Side-chain swaps in an antibody Fv directed at a TIGR02647 family protein

The target is a TIGR02647 family protein from the Pseudomonas syringae group: MSYTPELVAELEILALFNLGNTQEGLKVHHVAAPTAVAAAQRLFEKGLTTQVDGGYLTSLGLEAAQHAQSLLTILSVSKQAA

The starting Fv, numbered sequentially along each chain, is: VH: QVQLQESGPGLVKPSETLSLTCTVSGFSVSSYNHHWVRQAPGKGLEWLGVINPLGHTAYNTPFTSRLTISVDTSKNQFSLKLSSVTAADTAVYYCARSEKSTLDHWGQGTLVTVSS VL: EIVLTQSPDFQSVTPKEKVTITCRASQSVSSDLHWYQQKPDQSPKLLIKHASTLESGIPSRFSGSGSGTDFTLTINSLEAEDAATYYCQQSFSYPFTFGQGTKLEIK

Backbone model:
Amino acid sequence: MSYTPELVAELEILALFNLGNTQEGLKVHHVAAPTAVAAAQRLFEKGLTTQVDGGYLTSLGLEAAQHAQSLLTILSVSKQAA
Amino acid sequence: QVQLQESGPGLVKPSETLSLTCTVSGFSVSSYNHHWVRQAPGKGLEWLGVINPLGHTAYNTPFTSRLTISVDTSKNQFSLKLSSVTAADTAVYYCARSEKSTLDHWGQGTLVTVSS
Amino acid sequence: EIVLTQSPDFQSVTPKEKVTITCRASQSVSSDLHWYQQKPDQSPKLLIKHASTLESGIPSRFSGSGSGTDFTLTINSLEAEDAATYYCQQSFSYPFTFGQGTKLEIK
């Protein structure tokens, strides 16, 4: 099991959702980096979001975004605490 | 074995709603993305729209006001409704499954003729 | 939307010869370009996915190449059963679009 560039791009999009206000949603603008546009499309195709350019998290998408954001928080803080 | 099969009326009057159902077998309809594609007689392929595993859709631009794709997981089916049809909507309609954005399995297609 | 332009529109070919069909995209589609074969009165069949990957069960005489905007489908030794219309399709962005098709006939 490895983190491919495509999976990392998907995790980065999931990390952008506001979990404190799920009604905010997200839009990946069509002029954004091509990798971000493609990642948003793959999240829709996996059933994690409601629109091809983001929209809202589905129930599965919320679970995935919670894990992605928790992991990033843990990894980002450990070096600073030392 | 993976199969998709279109069903519905072959003749629809102008201004009415074209309604088709795709019955899938060998897999769960909720496990893949599903598409409708059509082909006017003697013409090329035209993508109509997609429904994702959770029931959310995206439609080709000319059809956003007339097209509805929906899923019925209890019957392992997804469907197409195209309202306000004209003769330009006469075509063979295909349902298809996609995996990693490729349309890897297709139904046999059903001809729908729009005629007075 | 992304327009795919195939060349040629039509080709009459002698068996055993090499056939090359091209697909040009109006903007980069990376490697998200796929090829389908449609025989008369049949549904399309996936041949090549993601520019160059052969679909399971497809004869090795078929191959694909390219990335970005320029893609090629090659049939290295044409067989009679390959008489069909061939379409490229991009999945880089919605809406998905198809090329206009290339019809191959046997001389």
């Amino acid at each position: 099991m490895s983190y491919t560039p495509e999976l990392v791009a998907e995790l980065e999009i999931l990390a952008l959702f506001n979990l404190g206000n799920t009604q905010e949603g997200l839009k990946v603008h069509h002029v954004a980096a091509p990798t971000a546009v493609a990642a948003a499309q793959r999240l829709f195709e996996k059933g994690l979001t409601t629109q091809v350019d983001g929209g809202y998290l589905t129930s599965l998408g919320l679970e995935a975004a919670q894990h992605a954001q928790s992991l990033l928080t843990i990894l980002s803080v450990s070096k600073q605490a030392a | 074995q993976v199969q998709l099969q279109e069903s519905g009326p072959g003749l629809v009057k102008p201004s009415e709603t074209l309604s088709l159902t795709c019955t899938v077998s060998g897999f769960s309809v909720s496990s893949y993305n599903h598409h409708w594609v059509r082909q006017a007689p003697g013409k090329g392929l035209e993508w109509l729209g997609v429904i994702n595993p959770l029931g959310h859709t995206a439609y080709n631009t000319p059809f956003t006001s007339r097209l509805t794709i929906s899923v019925d997981t209890s019957k392992n089916q997804f469907s197409l409704k195209l309202s306000s049809v004209t003769a330009a909507d006469t075509a063979v309609y295909y349902c298809a499954r996609s995996e990693k954005s490729t349309l890897d399995h297709w139904g046999q297609g059903t001809l729908v003729t729009v005629s007075s | 939307e992304i327009v795919l332009t195939q060349s040629p529109d039509f080709q009459s070919v002698t068996p055993k010869e090499k056939v090359t069909i091209t697909c040009r995209a109006s903007q980069s589609v990376s490697s998200d370009l796929h090829w389908y074969q449609q025989k008369p009165d049949q549904s399309p069949k996936l041949l090549i996915k993601h520019a160059s990957t052969l679909e399971s069960g497809i004869p090795s005489r078929f191959s694909g190449s390219g990335s970005g905007t320029d893609f090629t489908l090659t049939i290295n030794s044409l067989e009679a059963e390959d008489a069909a219309t061939y379409y490229c399709q991009q999945s880089f962005s919605y809406p998905f679009t198809f090329g206009q098709g290339t019809k191959l006939e046997i001389k």

All structures and binding effects described here are computed predictions, not measurements.

The first design carries heavy-chain H56N in CDR-H2, where the histidine rests against target Thr50. By the model, it is about as likely to bind as the starting Fv, which remains the working design. Asn56 keeps the Thr50 contact, suggesting that this contact does not require a ring.

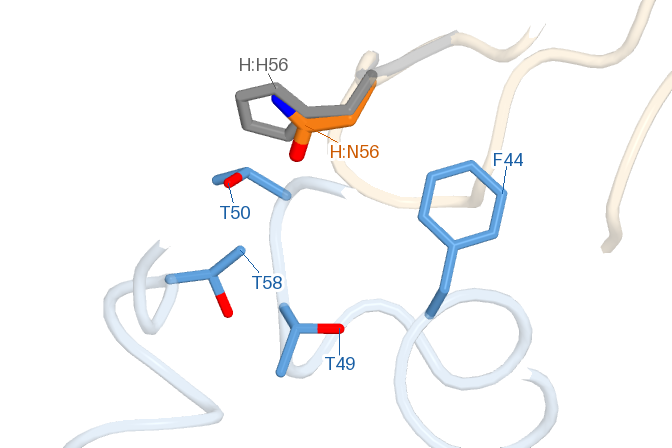
Heavy-chain H56N is shown with the old side chain in gray, the new one in orange, and target Phe44, Thr49, Thr50 and Thr58 in blue. Dashes in these pictures mark polar contacts in a single prediction; the text follows the consensus of the predictions, so the two can differ.

The next design pairs heavy-chain S101T in CDR-H3 with light-chain F96S in CDR-L3. The serine hydrogen-bonds to target Glu45, and the phenylalanine only grazes target Gln41 and Glu45. The model rates binding far less likely, and both swaps are dropped. No reliable placement on the target emerges. An added methyl group may crowd the hydrogen bond, or losing the ring may leave the loops unsupported, but the two effects cannot be separated.

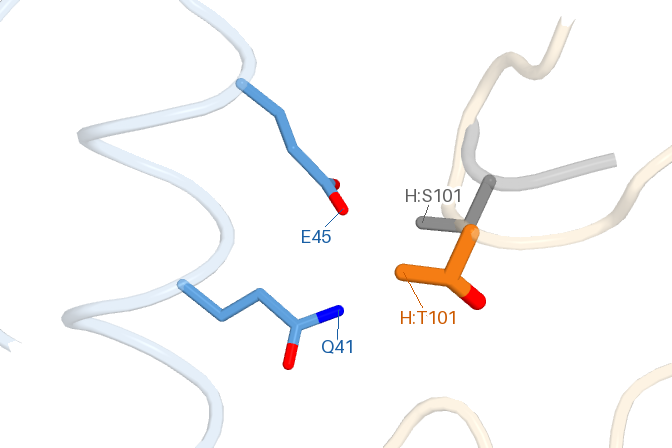
Heavy-chain S101T is shown with target Gln41 and Glu45.

Heavy-chain P53L is combined with light-chain Y94W. The CDR-H2 proline lightly touches target Glu45 and Gly47, while the CDR-L3 tyrosine lies against target Gln41, Glu45 and Val52 and hydrogen-bonds to that glutamate. This design is far less likely to bind, by the model, and its position on the target is uncertain. Tryptophan lacks the tyrosine hydroxyl and leucine lacks the backbone restraint of proline, so either swap could be responsible.

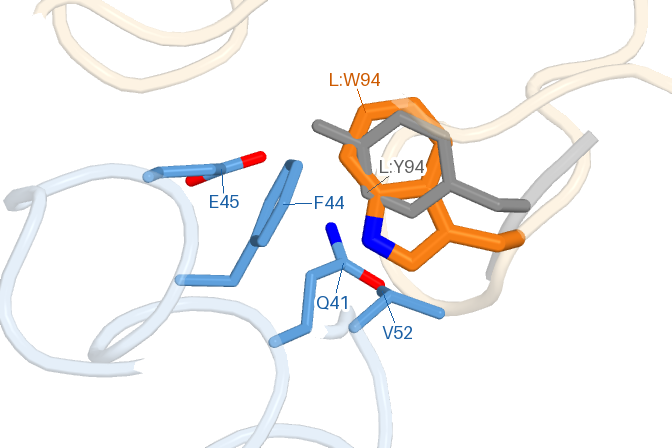
Light-chain Y94W is shown with target Gln41, Phe44, Glu45 and Val52.

Light-chain Y94E alters the same tyrosine, the hydrogen-bond partner of target Glu45, on its own. Binding becomes far less likely in the model, which finds no convincing complex. Glutamate removes the aromatic surface and would put a negative charge beside the target carboxylate, probably turning a favorable pairing into a repulsive one.

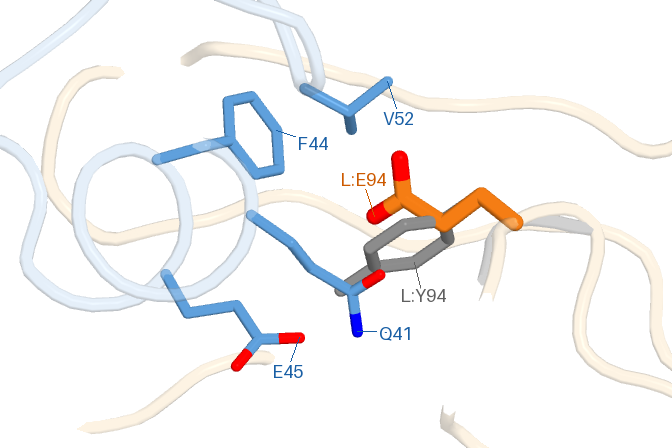
Light-chain Y94E is overlaid on the working design's pose, beside target Gln41, Phe44, Glu45 and Val52.

Heavy-chain N52L replaces a CDR-H2 asparagine that sits against target Phe44 and hydrogen-bonds to the target backbone at Phe44 and Thr49. The model judges this design far less likely to bind and cannot place it with confidence. Leucine is similar in size, but its side chain forms no hydrogen bonds, so it would presumably cover those backbone groups without satisfying them.

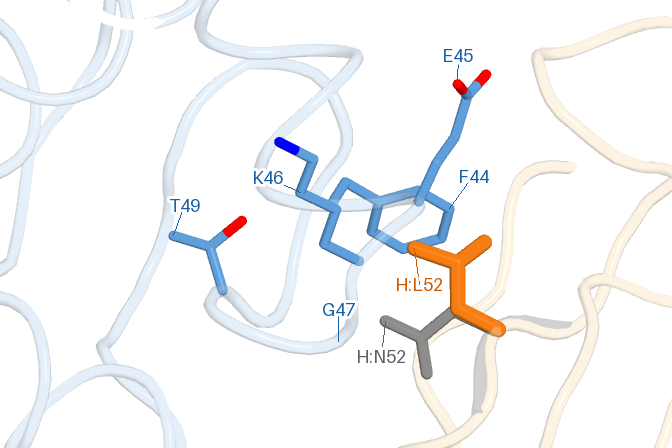
Heavy-chain N52L is overlaid on the working design's pose, near target Phe44, Gly47 and Thr49.

Light-chain S91T and Y94R come together in CDR-L3. The serine hydrogen-bonds to target Gln41 through its backbone, and the tyrosine covers target Gln41, Glu45 and Val52. By the model, the design is far less likely to bind, with no trustworthy pose. Arginine could in principle pair with Glu45, but an opposite charge may be no substitute for a rigid ring tipped with a hydroxyl. The branched threonine may share the blame.

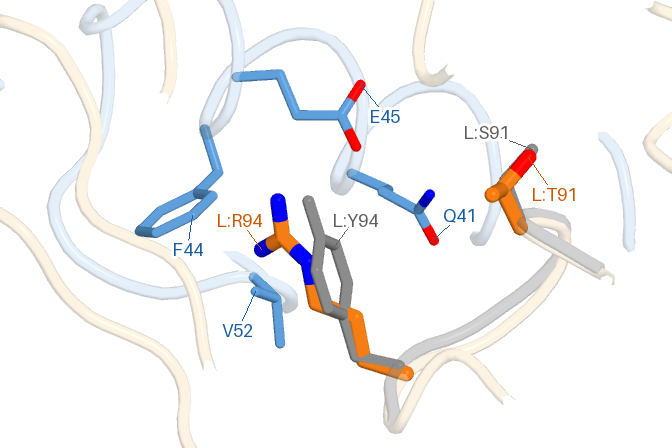
Light-chain Y94R and S91T are overlaid on the working design's pose, with target Gln41, Phe44, Glu45 and Val52.

Another design joins heavy-chain N52Q, at the asparagine that bonds to the target backbone, to light-chain F92Y, at a CDR-L3 phenylalanine that skims target Pro34 and Gln41. It is predicted to be far less likely to bind, and the starting Fv stays in place. No dependable pose is available to inspect. Glutamine retains the amide but may carry it too far out to meet the target backbone, although the new light-chain hydroxyl could also contribute.

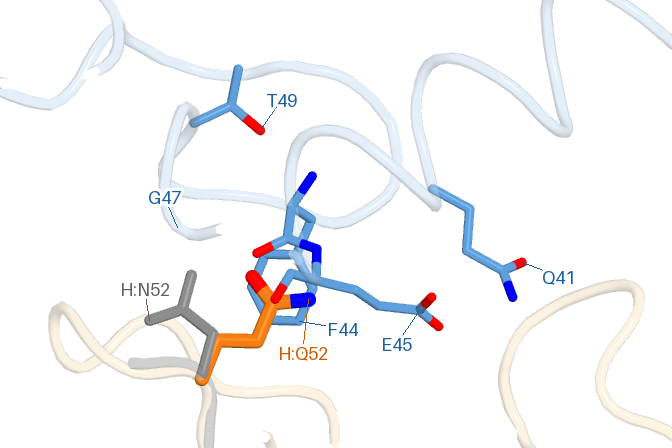
Heavy-chain N52Q is overlaid on the working design's pose, near target Phe44, Glu45, Gly47 and Thr49.

Light-chain D32Y is paired with light-chain S93L. The CDR-L1 aspartate has no consistent contact with the target, and the CDR-L3 serine only brushes target Gln41. The model finds this design far more likely to bind, and it becomes the working design. Tyr32 lies against target Glu6 and Arg42, Leu93 meets target Val37 and Ala38, and neighboring light-chain Phe92 settles onto target Pro34 and Ala38. On the heavy chain, His56 picks up target Phe44, while Val50 leaves that ring, Leu54 leaves target Gly47, and Asn52 loses its bond to target Thr49. The gain probably comes from burying more of the target's helical surface under larger, less polar side chains, though this design alone cannot divide the credit between the swaps.

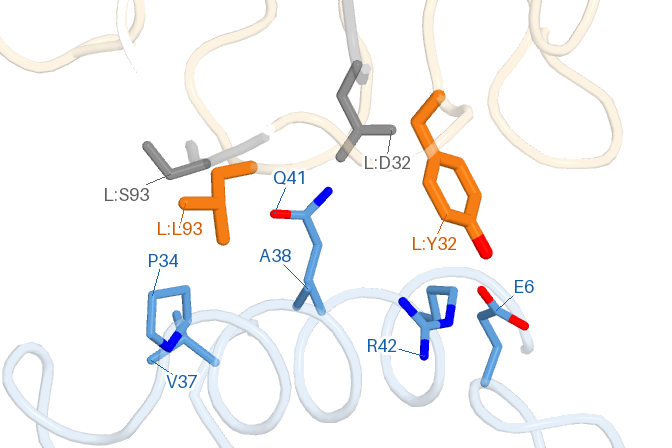
Light-chain S93L and D32Y are shown with target Glu6, Pro34, Val37, Ala38, Gln41 and Arg42.

Heavy-chain A58I enlarges a CDR-H2 alanine that just reaches target Phe44. Modelled binding is far less likely than for the new working design, so alanine stays. The Fv has no well-defined position on the target. A plausible reading is that the space beside Phe44 admits a methyl group but not a bulky, branched side chain.

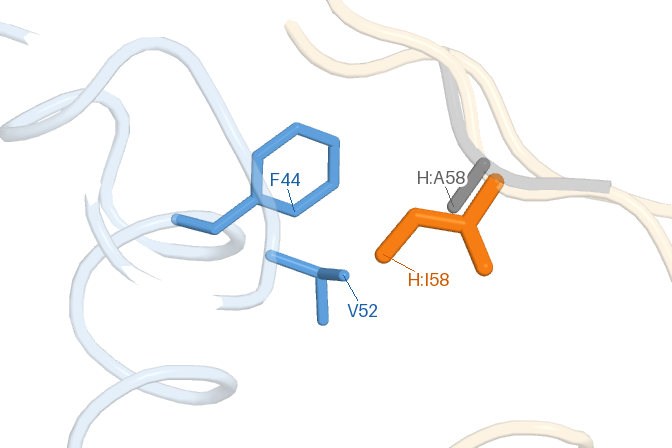
Heavy-chain A58I is overlaid on the working design's pose, beside target Phe44 and Val52.

Heavy-chain L54A shortens a CDR-H2 leucine that leans on target Thr58. This design is more likely to bind, by the model, and the swap joins the two light-chain changes in the working design. Ala54 still touches Thr58, heavy-chain Pro53 now rests on target Gly47, and heavy-chain Asn52 recovers its hydrogen bond to the backbone of target Thr49. The smaller side chain seems to let CDR-H2 sit closer to this target loop.

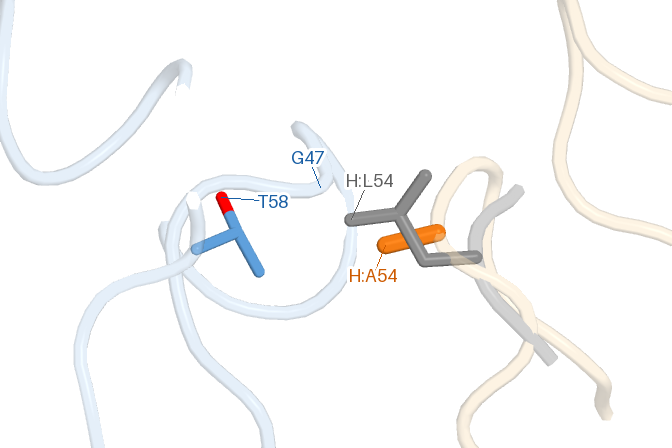
Heavy-chain L54A is shown with target Gly47 and Thr58.

Light-chain Y32T replaces the CDR-L1 tyrosine, which in the working design lies against target Glu6. The model makes binding less likely, and tyrosine is retained. Thr32 has no lasting target contact, light-chain Leu93 loses target Ala38, and heavy-chain His56 loses target Phe44, although heavy-chain Ser101 regains a bond to target Glu45. Threonine is probably too short to span the gap that the ring bridges.

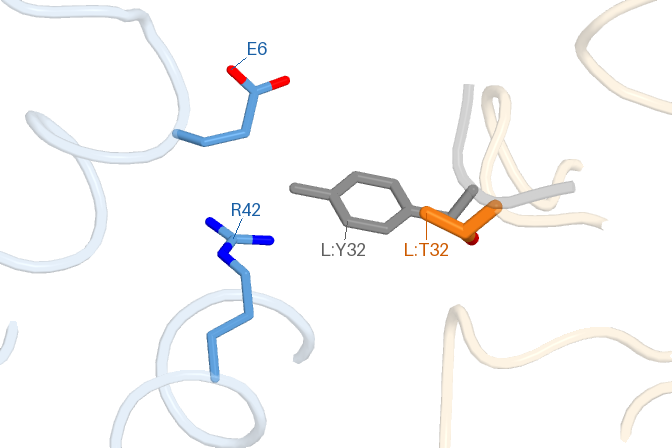
Light-chain Y32T is shown with target Glu6 and Arg42.

Light-chain L93S restores the original serine in place of the leucine that covers target Val37 and Ala38. The reverted design is predicted to be less likely to bind and is set aside. Ser93 only grazes target Gln41, and light-chain Tyr32 comes away from target Glu6. Heavy-chain His56 and Ala58 lose target Phe44, while heavy-chain Val50, Pro53 and Ala54 gain contacts with target Phe44, Lys46 and Gly47, respectively. This single swap shows that the leucine contributes in its own right, perhaps as a hydrophobic anchor that sets the angle of the whole Fv.

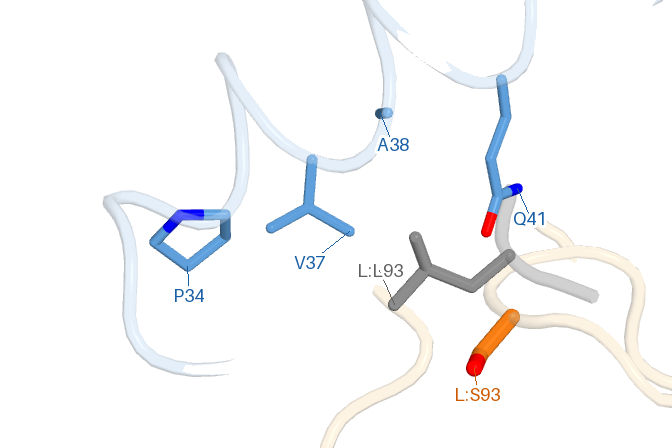
Light-chain L93S is shown with target Pro34, Val37, Ala38 and Gln41.

Light-chain F92K and L93I alter the adjacent residues that together cover target Pro34, Val37 and Ala38. By the model, this design is less likely to bind, and neither swap is kept. Lys92 and Ile93 merely skim target Gln41, and the other contacts shift just as they do with serine at position 93. A charged lysine is probably a poor match for this nonpolar patch, and isoleucine, which branches nearer the backbone, may not fit as leucine does. Their separate effects are unresolved.

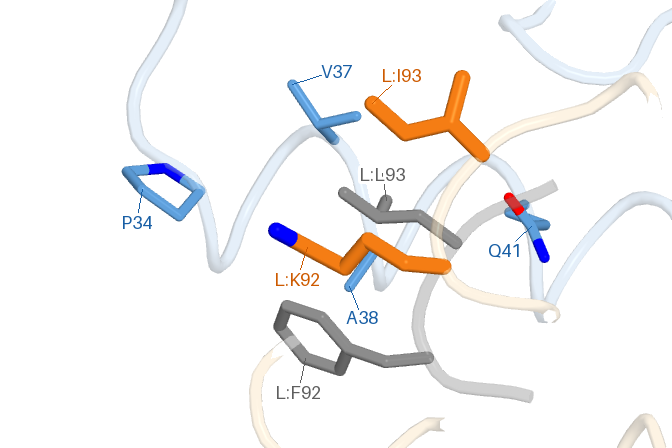
Light-chain F92K and L93I are shown with target Pro34, Val37, Ala38 and Gln41.

Heavy-chain H56F is combined with light-chain S30Y. The histidine touches target Phe44 and Thr50, and the CDR-L1 serine brushes target Glu6. The modelled likelihood of binding is about the same, so the working design stands. Phe56 keeps both of the histidine's contacts, and Tyr30 reaches target Thr35, but light-chain Tyr32 loses Glu6. One peripheral contact may simply have been traded for another.

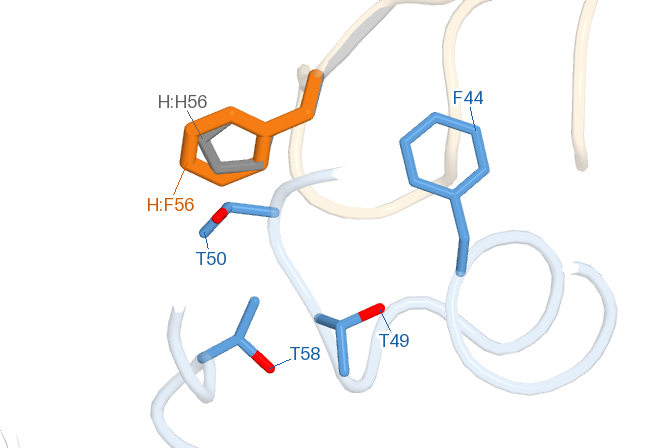
Heavy-chain H56F is shown with target Phe44, Thr49, Thr50 and Thr58.

Light-chain S91R and L93W change the serine whose backbone bonds to target Gln41 and the leucine over target Val37 and Ala38. The design is far less likely to bind, by the model, and is discarded. Arg91 forms a salt bridge with target Glu45, which also gains a bond from heavy-chain Ser101, but the backbone bond to Gln41 is gone and Trp93 keeps only Val37. Light-chain Tyr32 loses target Glu6, and both light-chain Tyr94 and heavy-chain His56 lose target Phe44. The added bulk may displace the Fv, at a cost that neither the salt bridge nor new contacts from heavy-chain Val50 and Ala54 repay.

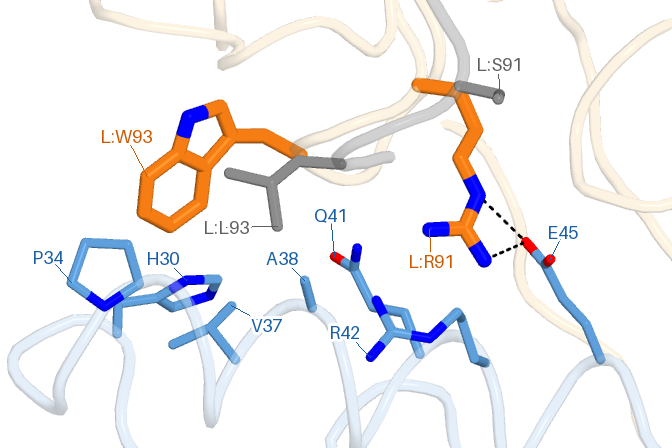
Light-chain L93W and S91R are shown with target Pro34, Val37, Ala38, Gln41, Arg42 and Glu45.

The best design overall carries heavy-chain L54A with light-chain D32Y and S93L. By the model, it is far more likely to bind than the starting Fv, and its interface is predicted with confidence. Its sequence is: VH: QVQLQESGPGLVKPSETLSLTCTVSGFSVSSYNHHWVRQAPGKGLEWLGVINPAGHTAYNTPFTSRLTISVDTSKNQFSLKLSSVTAADTAVYYCARSEKSTLDHWGQGTLVTVSS VL: EIVLTQSPDFQSVTPKEKVTITCRASQSVSSYLHWYQQKPDQSPKLLIKHASTLESGIPSRFSGSGSGTDFTLTINSLEAEDAATYYCQQSFLYPFTFGQGTKLEIK

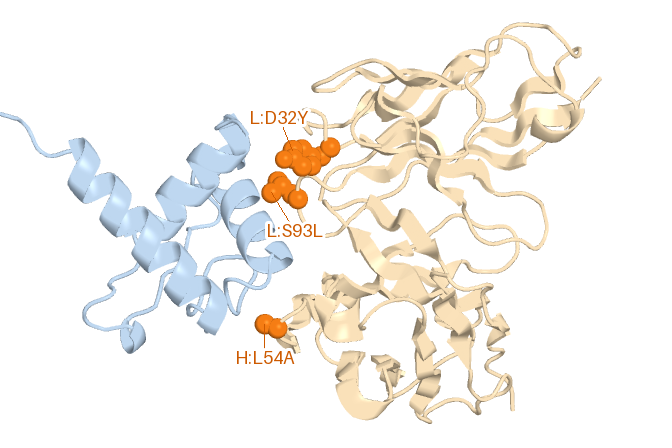
The whole final complex is shown with the target in pale blue, the Fv in pale orange, and the side chains that differ from the start as orange spheres.

The predictions favor a binder that preserves a precise polar core around target Gln41, Phe44 and Glu45. There, heavy-chain position 52 suits the short amide of asparagine, and light-chain position 94 suits the ring and hydroxyl of tyrosine. Hydrogen bonds from the backbone of light-chain Ser91 and from heavy-chain Asn33, which is never varied, complete the core. On the target's helices, the model favors leucine at light-chain 93, next to Phe92, to cover Pro34, Val37 and Ala38, and tyrosine at light-chain 32 to reach Glu6. It prefers small side chains at heavy-chain 54 and 58, whereas heavy-chain 56 appears tolerant. The predictions argue against replacing the core asparagine or tyrosine, crowding target Phe44, shortening light-chain 32 or 93, and bringing charged side chains into CDR-L3, even where a salt bridge can form.